A lone tryptophan sits near the end of the target, a DNA-binding helix-turn-helix protein from Enterobacterales. It belongs to a mostly helical site, which a 90-residue minibinder is modelled to cover. Every structure and change in binding described here is a computational prediction, and none has been observed in an experiment.

Target sequence: MLFRKSKHLICKVMLNMLSIFFIDGATMLPVRLKIARLRANLTQEKLGVLAGIEEATARSRISQYESGIHRPTFEMMCAFARVLNVPECYFYTVDDDFAEAVLDLYSRWESKS

Starting binder sequence: SVEAVERALRRLVDIIADPGAPPPSPEEMRALARALGGRAGEFVRNVRLLARRGFSREQRREIAEVMRATIDEQMADPENRERLRRRLRQ

Predicted structure:
Amino acid sequence: MLFRKSKHLICKVMLNMLSIFFIDGATMLPVRLKIARLRANLTQEKLGVLAGIEEATARSRISQYESGIHRPTFEMMCAFARVLNVPECYFYTVDDDFAEAVLDLYSRWESKS
Amino acid sequence: SVEAVERALRRLVDIIADPGAPPPSPEEMRALARALGGRAGEFVRNVRLLARRGFSREQRREIAEVMRATIDEQMADPENRERLRRRLRQ
């Protein structure tokens, strides 16, 4: 509980700071979802099923999210974050170097917990 | 002003690493509030919570280092500074 609450706090702080620098605030970046899925060695269908999407539509819905045709809800992005073991803010971080720094931080902290 | 927003951000980041660090001035806080709008209060509250809860000193230093590097990178780009200036006029 405390550890999960603390990770959410970091994401809120980082997203708020980033919104100062980026136009129209943070929107989900389809490329971040695709990168995280490929790093987890998951197919689009498998990611969708693990995130709770019905198997019959899982592949097509993930494909549409990764192409930017449809926007997932924030709740759906949180489900993806849990499956892919990345912080939610990763999907909303426009700056590539900052996004990878956030992943590195979380990775180092999980190895120590 | 852009410079006041930058100073406010850096002071709040310093507080994450060291809770005793000096807070932003009232002028710097007003500039931050213009940049973040209604989210400024949440941001400041959450920075203070980060400094006090659930994180080791080393973790807080790591967060601060990442945030400082981001501020440095973003503020070095004149286009990013101009975008922020335009946002502050709204």

Each variant makes one substitution in the working design, the best binder so far, and is compared with it.

Binder T70, in helix 4, rests against target M17 and F98. Does T70F make the binder–target association less stable?

Result: No, association is predicted to become more stable. The phenylalanine keeps both contacts and also reaches target L18 and F21. A large nonpolar ring probably fills this hydrophobic patch better than a small, partly polar threonine. T70F enters the working design.

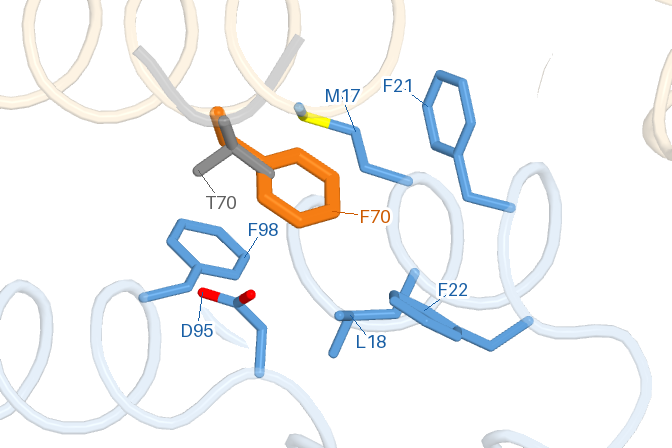
T70F is shown with the old side chain in gray, the new one in orange, and target M17, L18, F21, F22, D95 and F98 in blue. In every panel, a dashed line is a polar contact in that particular model; the description keeps to bonds found in a majority of the models.

One turn along helix 4, binder Q74 lies against target F21. Does Q74V cost us anything in binding to the target?

Result: Yes, a great deal of predicted binding is lost. The variant cannot be placed reliably on the target, so its contacts are unknown. Valine branches close to the backbone and may fit this stretch of helix poorly. The working design keeps Q74.

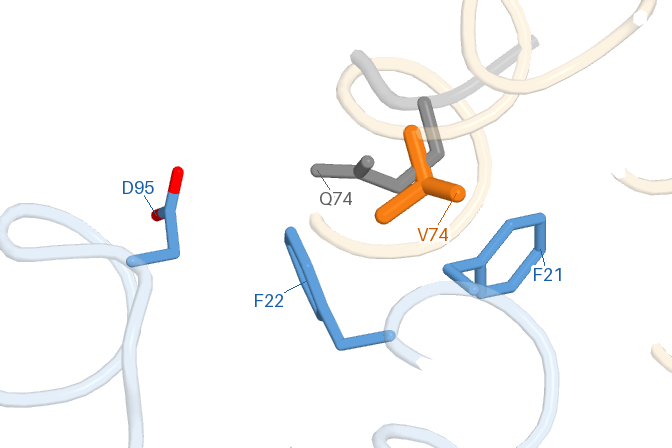
Q74V is laid onto the earlier design's pose, beside target F21, F22 and D95.

Binder F55, in the loop before helix 4, touches target S6, I10 and W109. Can you tell whether F55L improves or worsens binding?

Result: It improves predicted binding. Leucine touches the same residues, while binder I63 gains target L105, binder F70 gains target D95, and binder M67 loses target M14. The smaller side chain may let helix 4 settle differently, though its own contacts do not explain the gain. F55L is carried forward.

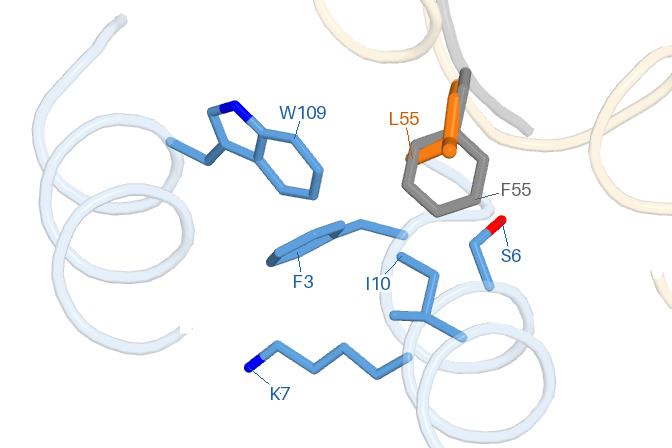
F55L is shown with target F3, S6, K7, I10 and W109.

Binder L84, in helix 5, leans on target I20. Is L84Y likely to make the binder stickier toward the target?

Result: No, predicted binding is about the same. Tyrosine meets target F21 instead. Binder R39 gains a hydrogen bond to target N16, but binder A35, L36 and L49 each give up some packing, so gains and losses may cancel. L84 stays.

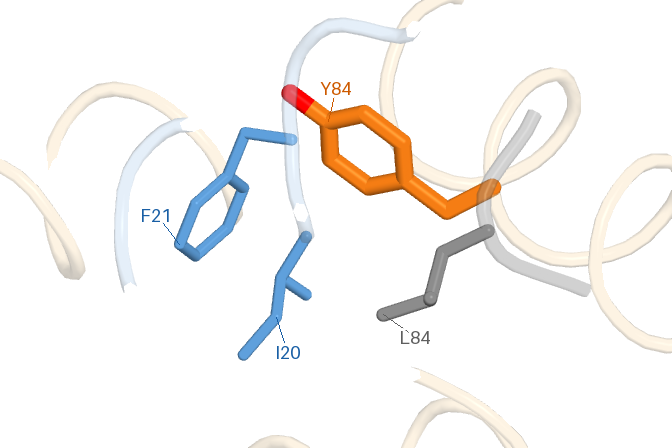
L84Y is shown beside target I20 and F21.

Binder I63, in helix 4, nestles against target I10, L105 and W109. What outcome would you predict for I63T on complex formation?

Result: Complex formation is predicted to be strongly disfavoured. Threonine keeps target I10 but loses L105 and W109, and binder E62 also slips off target L105. A shorter, more polar side chain seems unable to span this nonpolar surface. I63 is retained.

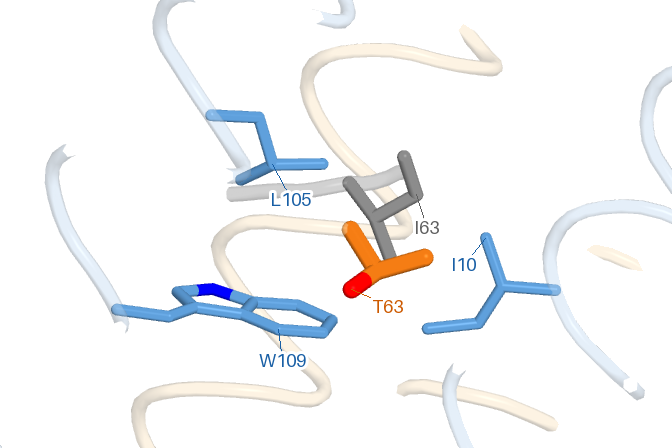
I63T is shown with target I10, L105 and W109.

Binder E62, in helix 4, touches target L105, forms a salt bridge with target R108 and hydrogen-bonds to target W109. Does E62T make the association less stable?

Result: Yes, the modelled association becomes far less stable. No trustworthy arrangement of the complex emerges, so there are no new contacts to read. Threonine has neither the charge nor the reach of glutamate, and presumably cannot engage the arginine and the tryptophan's ring NH together. E62 stays.

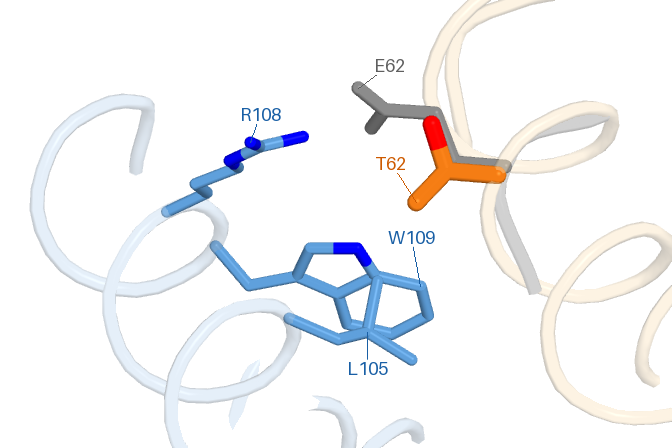
E62T is shown with target L105, R108 and W109.

Binder E73, also in helix 4, lies close to target D95 and D97, which share its negative charge. Does E73R cost us anything in binding?

Result: No, it gains predicted binding. Arginine forms salt bridges with both aspartates and lies against target D97. Binder M67 also reaches target F98, and binder R83 hydrogen-bonds to the backbone of target F21. Turning repulsion into attraction is the likely benefit. E73R joins the working design.

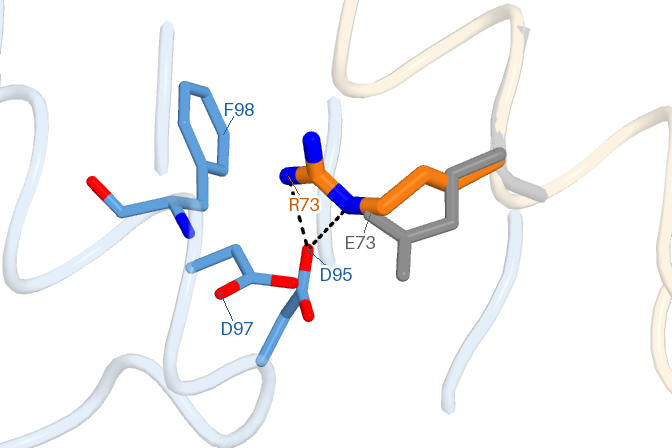
E73R is shown near target D95, D97 and F98.

Binder V5, in helix 1, only grazes target I20. Can you tell whether V5I improves or worsens binding?

Result: Neither; the prediction looks neutral. Isoleucine makes the same glancing contact, which suggests that the position is too peripheral for an extra methyl group to matter. The working design keeps V5.

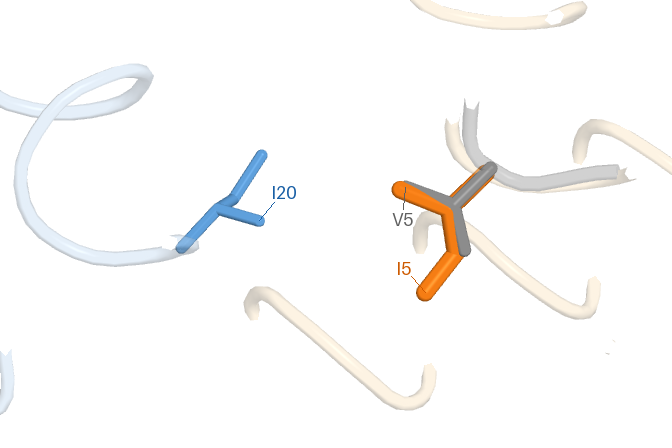
V5I is shown beside target I20.

Binder G54, in the loop before helix 4, brushes target L2, F3 and S6. Is G54L likely to make the binder stickier?

Result: No, it is predicted to be less sticky. Leucine settles against target S6, as does binder L50, but binder R53 loses its backbone hydrogen bond to that serine and binder L55 loses touch with it. Binder L50 also leaves target V13. Glycine may permit a loop shape that leucine strains, and G54 stays.

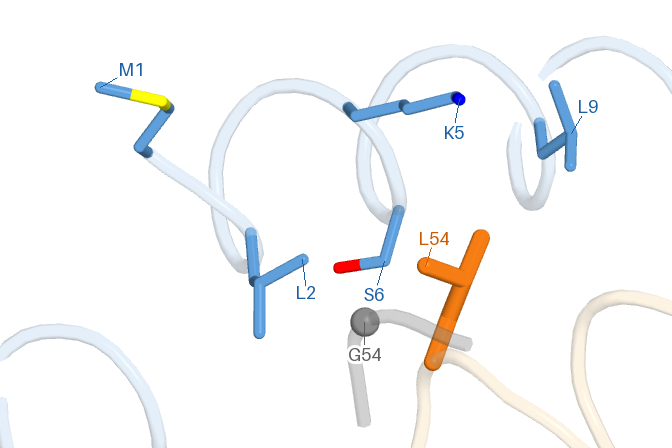
G54L is shown with target M1, L2, K5, S6 and L9.

Binder Q74, in helix 4, now touches target F22 as well as F21. What outcome would you predict for Q74A on complex formation?

Result: It is predicted to leave complex formation essentially unaffected. Alanine still meets target F21, which binder N80 now touches too. The glutamine side chain thus appears dispensable, so the large loss with valine more likely reflects its branched shape or weaker preference for helices. Q74 remains.

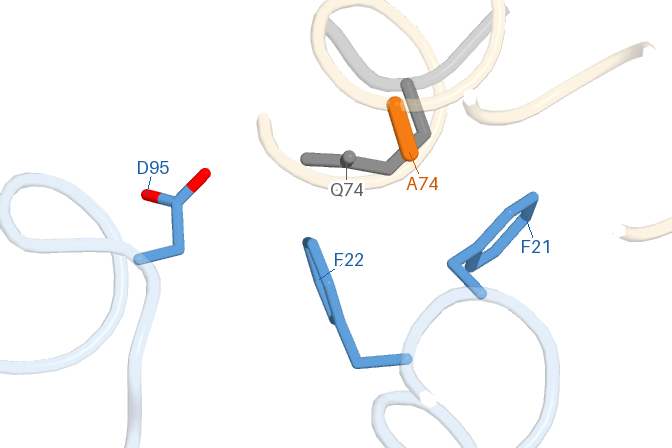
Q74A is shown with target F21, F22 and D95.

Binder F70, in helix 4, is now surrounded by target M17, L18, F21, F22, D95 and F98. Does F70N make the association less stable?

Result: Yes, association is predicted to become much less stable. Asparagine holds only target M17 and F98, as threonine does in the starting design, and binder L9, A35 and L36 lose some packing. Both small polar residues fare worse than phenylalanine, suggesting that this pocket rewards nonpolar bulk. F70 stays.

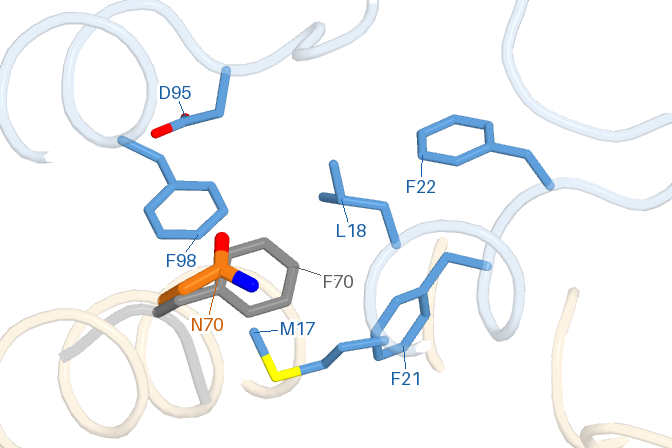
F70N is shown among target M17, L18, F21, F22, D95 and F98.

Binder L9, in helix 1, sits against target I20 and F21. Does L9W cost us anything in binding?

Result: Yes, predicted binding is lost. Tryptophan keeps both contacts and adds target M17, but its surroundings rearrange. Despite some new contacts elsewhere, binder A35, L36 and F43 lose target I20, N16 and V13, respectively. The bulky ring may push neighbouring helices out of their fit. The binder keeps L9.

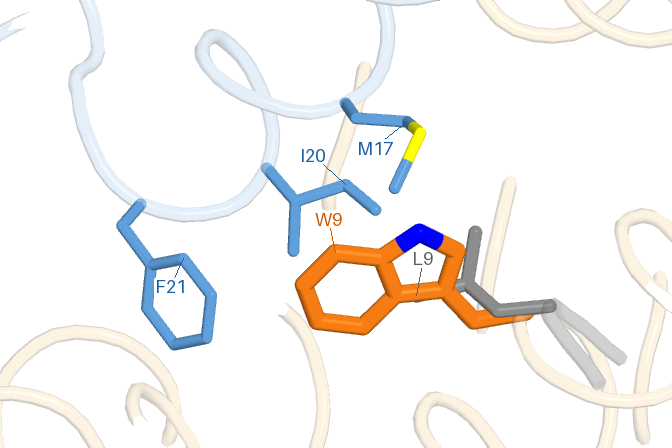
Binder L9W is shown with target M17, I20 and F21.

Binder L50, in helix 3, fits against target L9, I10 and V13. Can you tell whether L50Y improves or worsens binding?

Result: It worsens predicted binding. Tyrosine retains only target I10, while binder N46 loses target L9 and binder M67 loses target V13. A long, flat ring with a polar tip probably matches this aliphatic surface less well than leucine. L50 is retained.

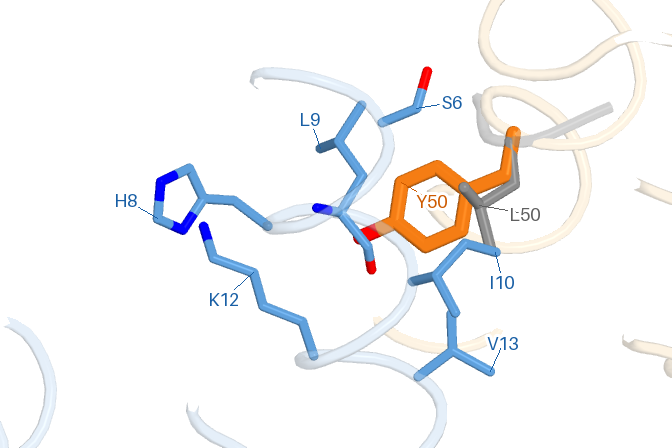
L50Y is shown with target S6, H8, L9, I10, K12 and V13.

Binder F43, in helix 3, covers target V13, N16 and M17. Is F43V likely to make the binder stickier?

Result: No, binding is expected to be about unchanged. Valine keeps target N16 and M17 but loses target V13, and some packing from helices 1 and 2 disappears. Meanwhile the binder's own L9, L12 and V13 close in on target M17, which may make up for the missing ring. F43 stays.

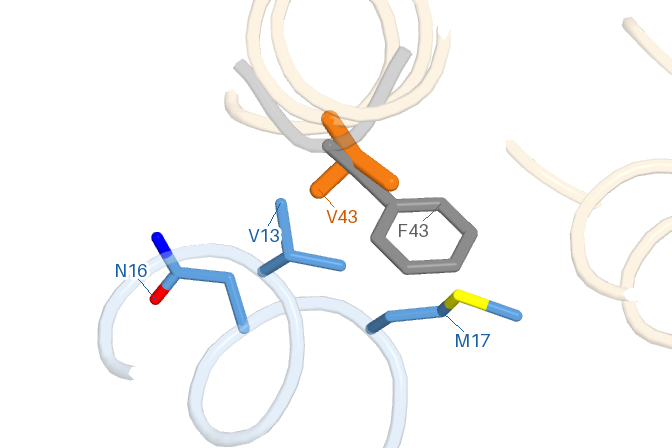
F43V is shown with target V13, N16 and M17.

Binder I71, in helix 4, contacts target M17. What outcome would you predict for I71Y on complex formation?

Result: Complex formation is predicted to be disfavoured. Tyrosine keeps target M17 and adds F21, but binder R83 loses its hydrogen bond to the backbone of target F21, and binder R87 no longer lies against target I20. The added bulk may displace helix 5, costing more than the new contact supplies. I71 remains.

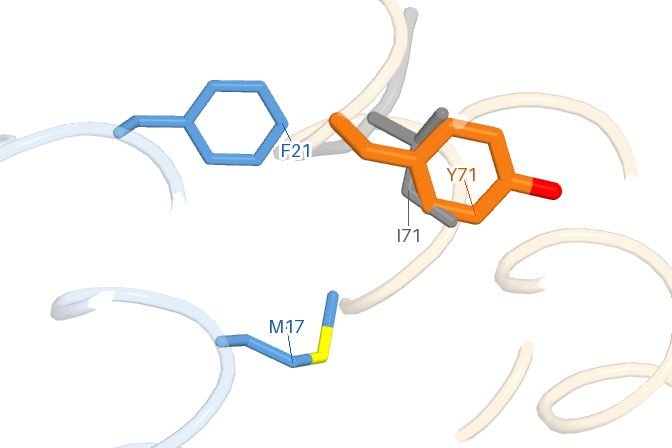
I71Y is shown beside target M17 and F21.

Binder R73, in helix 4, forms salt bridges with target D95 and D97. Does R73H make the association less stable?

Result: Yes, the computed association becomes less stable. Histidine offers a hydrogen bond to target D95 in place of the salt bridges, and the contacts that binder M67 and R83 gain with arginine disappear. Being shorter and mostly uncharged, histidine is probably a poorer partner for the acidic pair. R73 stays.

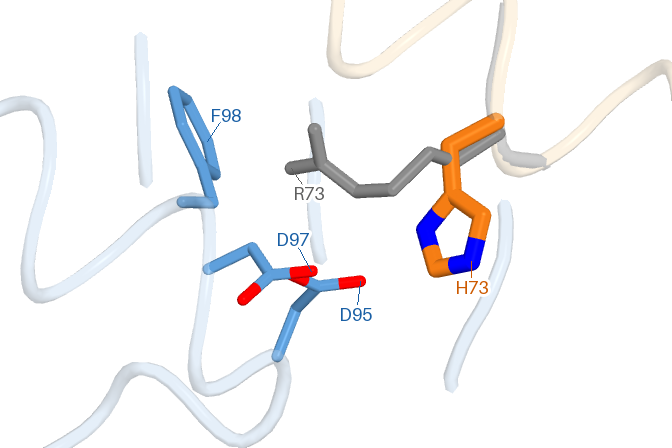
R73H is shown near target D95, D97 and F98.

Binder R53, in the loop after helix 3, hydrogen-bonds through its backbone to target S6. Does R53G cost us anything in binding?

Result: No cost; predicted binding holds. Glycine scarcely reaches target S6, but binder G54 takes over the backbone hydrogen bond, and binder L50 trades target V13 for S6. The loop seems able to hold the serine without the arginine side chain. With no clear gain, the working design keeps R53.

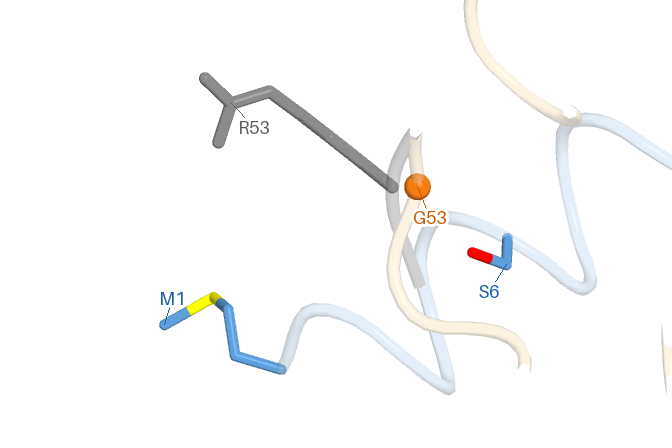
R53G is shown with target M1 and S6.

The best design of the series carries T70F, F55L and E73R. It is predicted to bind far better than the starting design, and its interface is modelled with confidence.

Final binder sequence: SVEAVERALRRLVDIIADPGAPPPSPEEMRALARALGGRAGEFVRNVRLLARRGLSREQRREIAEVMRAFIDRQMADPENRERLRRRLRQ

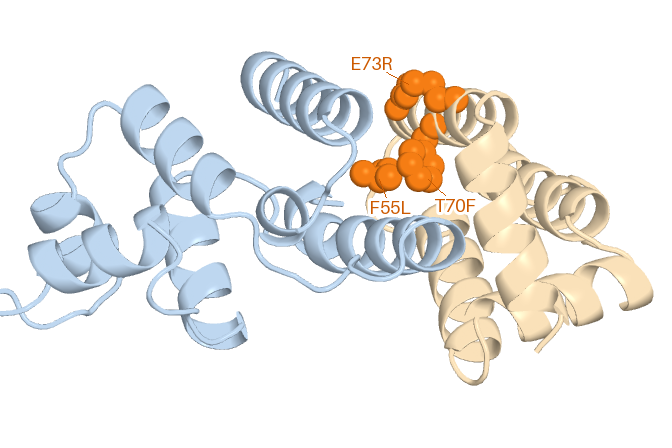
The whole final complex is shown with the target in pale blue, the binder in pale orange, and the side chains from F55L, T70F and E73R as orange spheres.

Against this target, the predictions favour a binder whose helix 4 carries much of the interface. They favour a large nonpolar ring at binder position 70, facing target M17, L18, F21 and F98, and a hydrophobic side chain such as isoleucine at 63, spanning target I10, L105 and W109. Complementary charges with long reach flank these contacts: glutamate at binder 62 for target R108 and W109, and arginine at binder 73 for target D95 and D97. Outside that helix, they prefer leucine at binder positions 9, 50 and 55, and glycine at 54.

Binder positions 5, 43, 53 and 84 tolerate the substitutions tried, and 74 accepts alanine but not valine. The predictions argue against small polar residues at binder 62, 63 and 70, and against glutamate or histidine at 73. They also discourage large aromatic rings at binder 9, 50 and 71, where extra bulk comes with lost contacts elsewhere, even when the new side chain itself touches more of the target.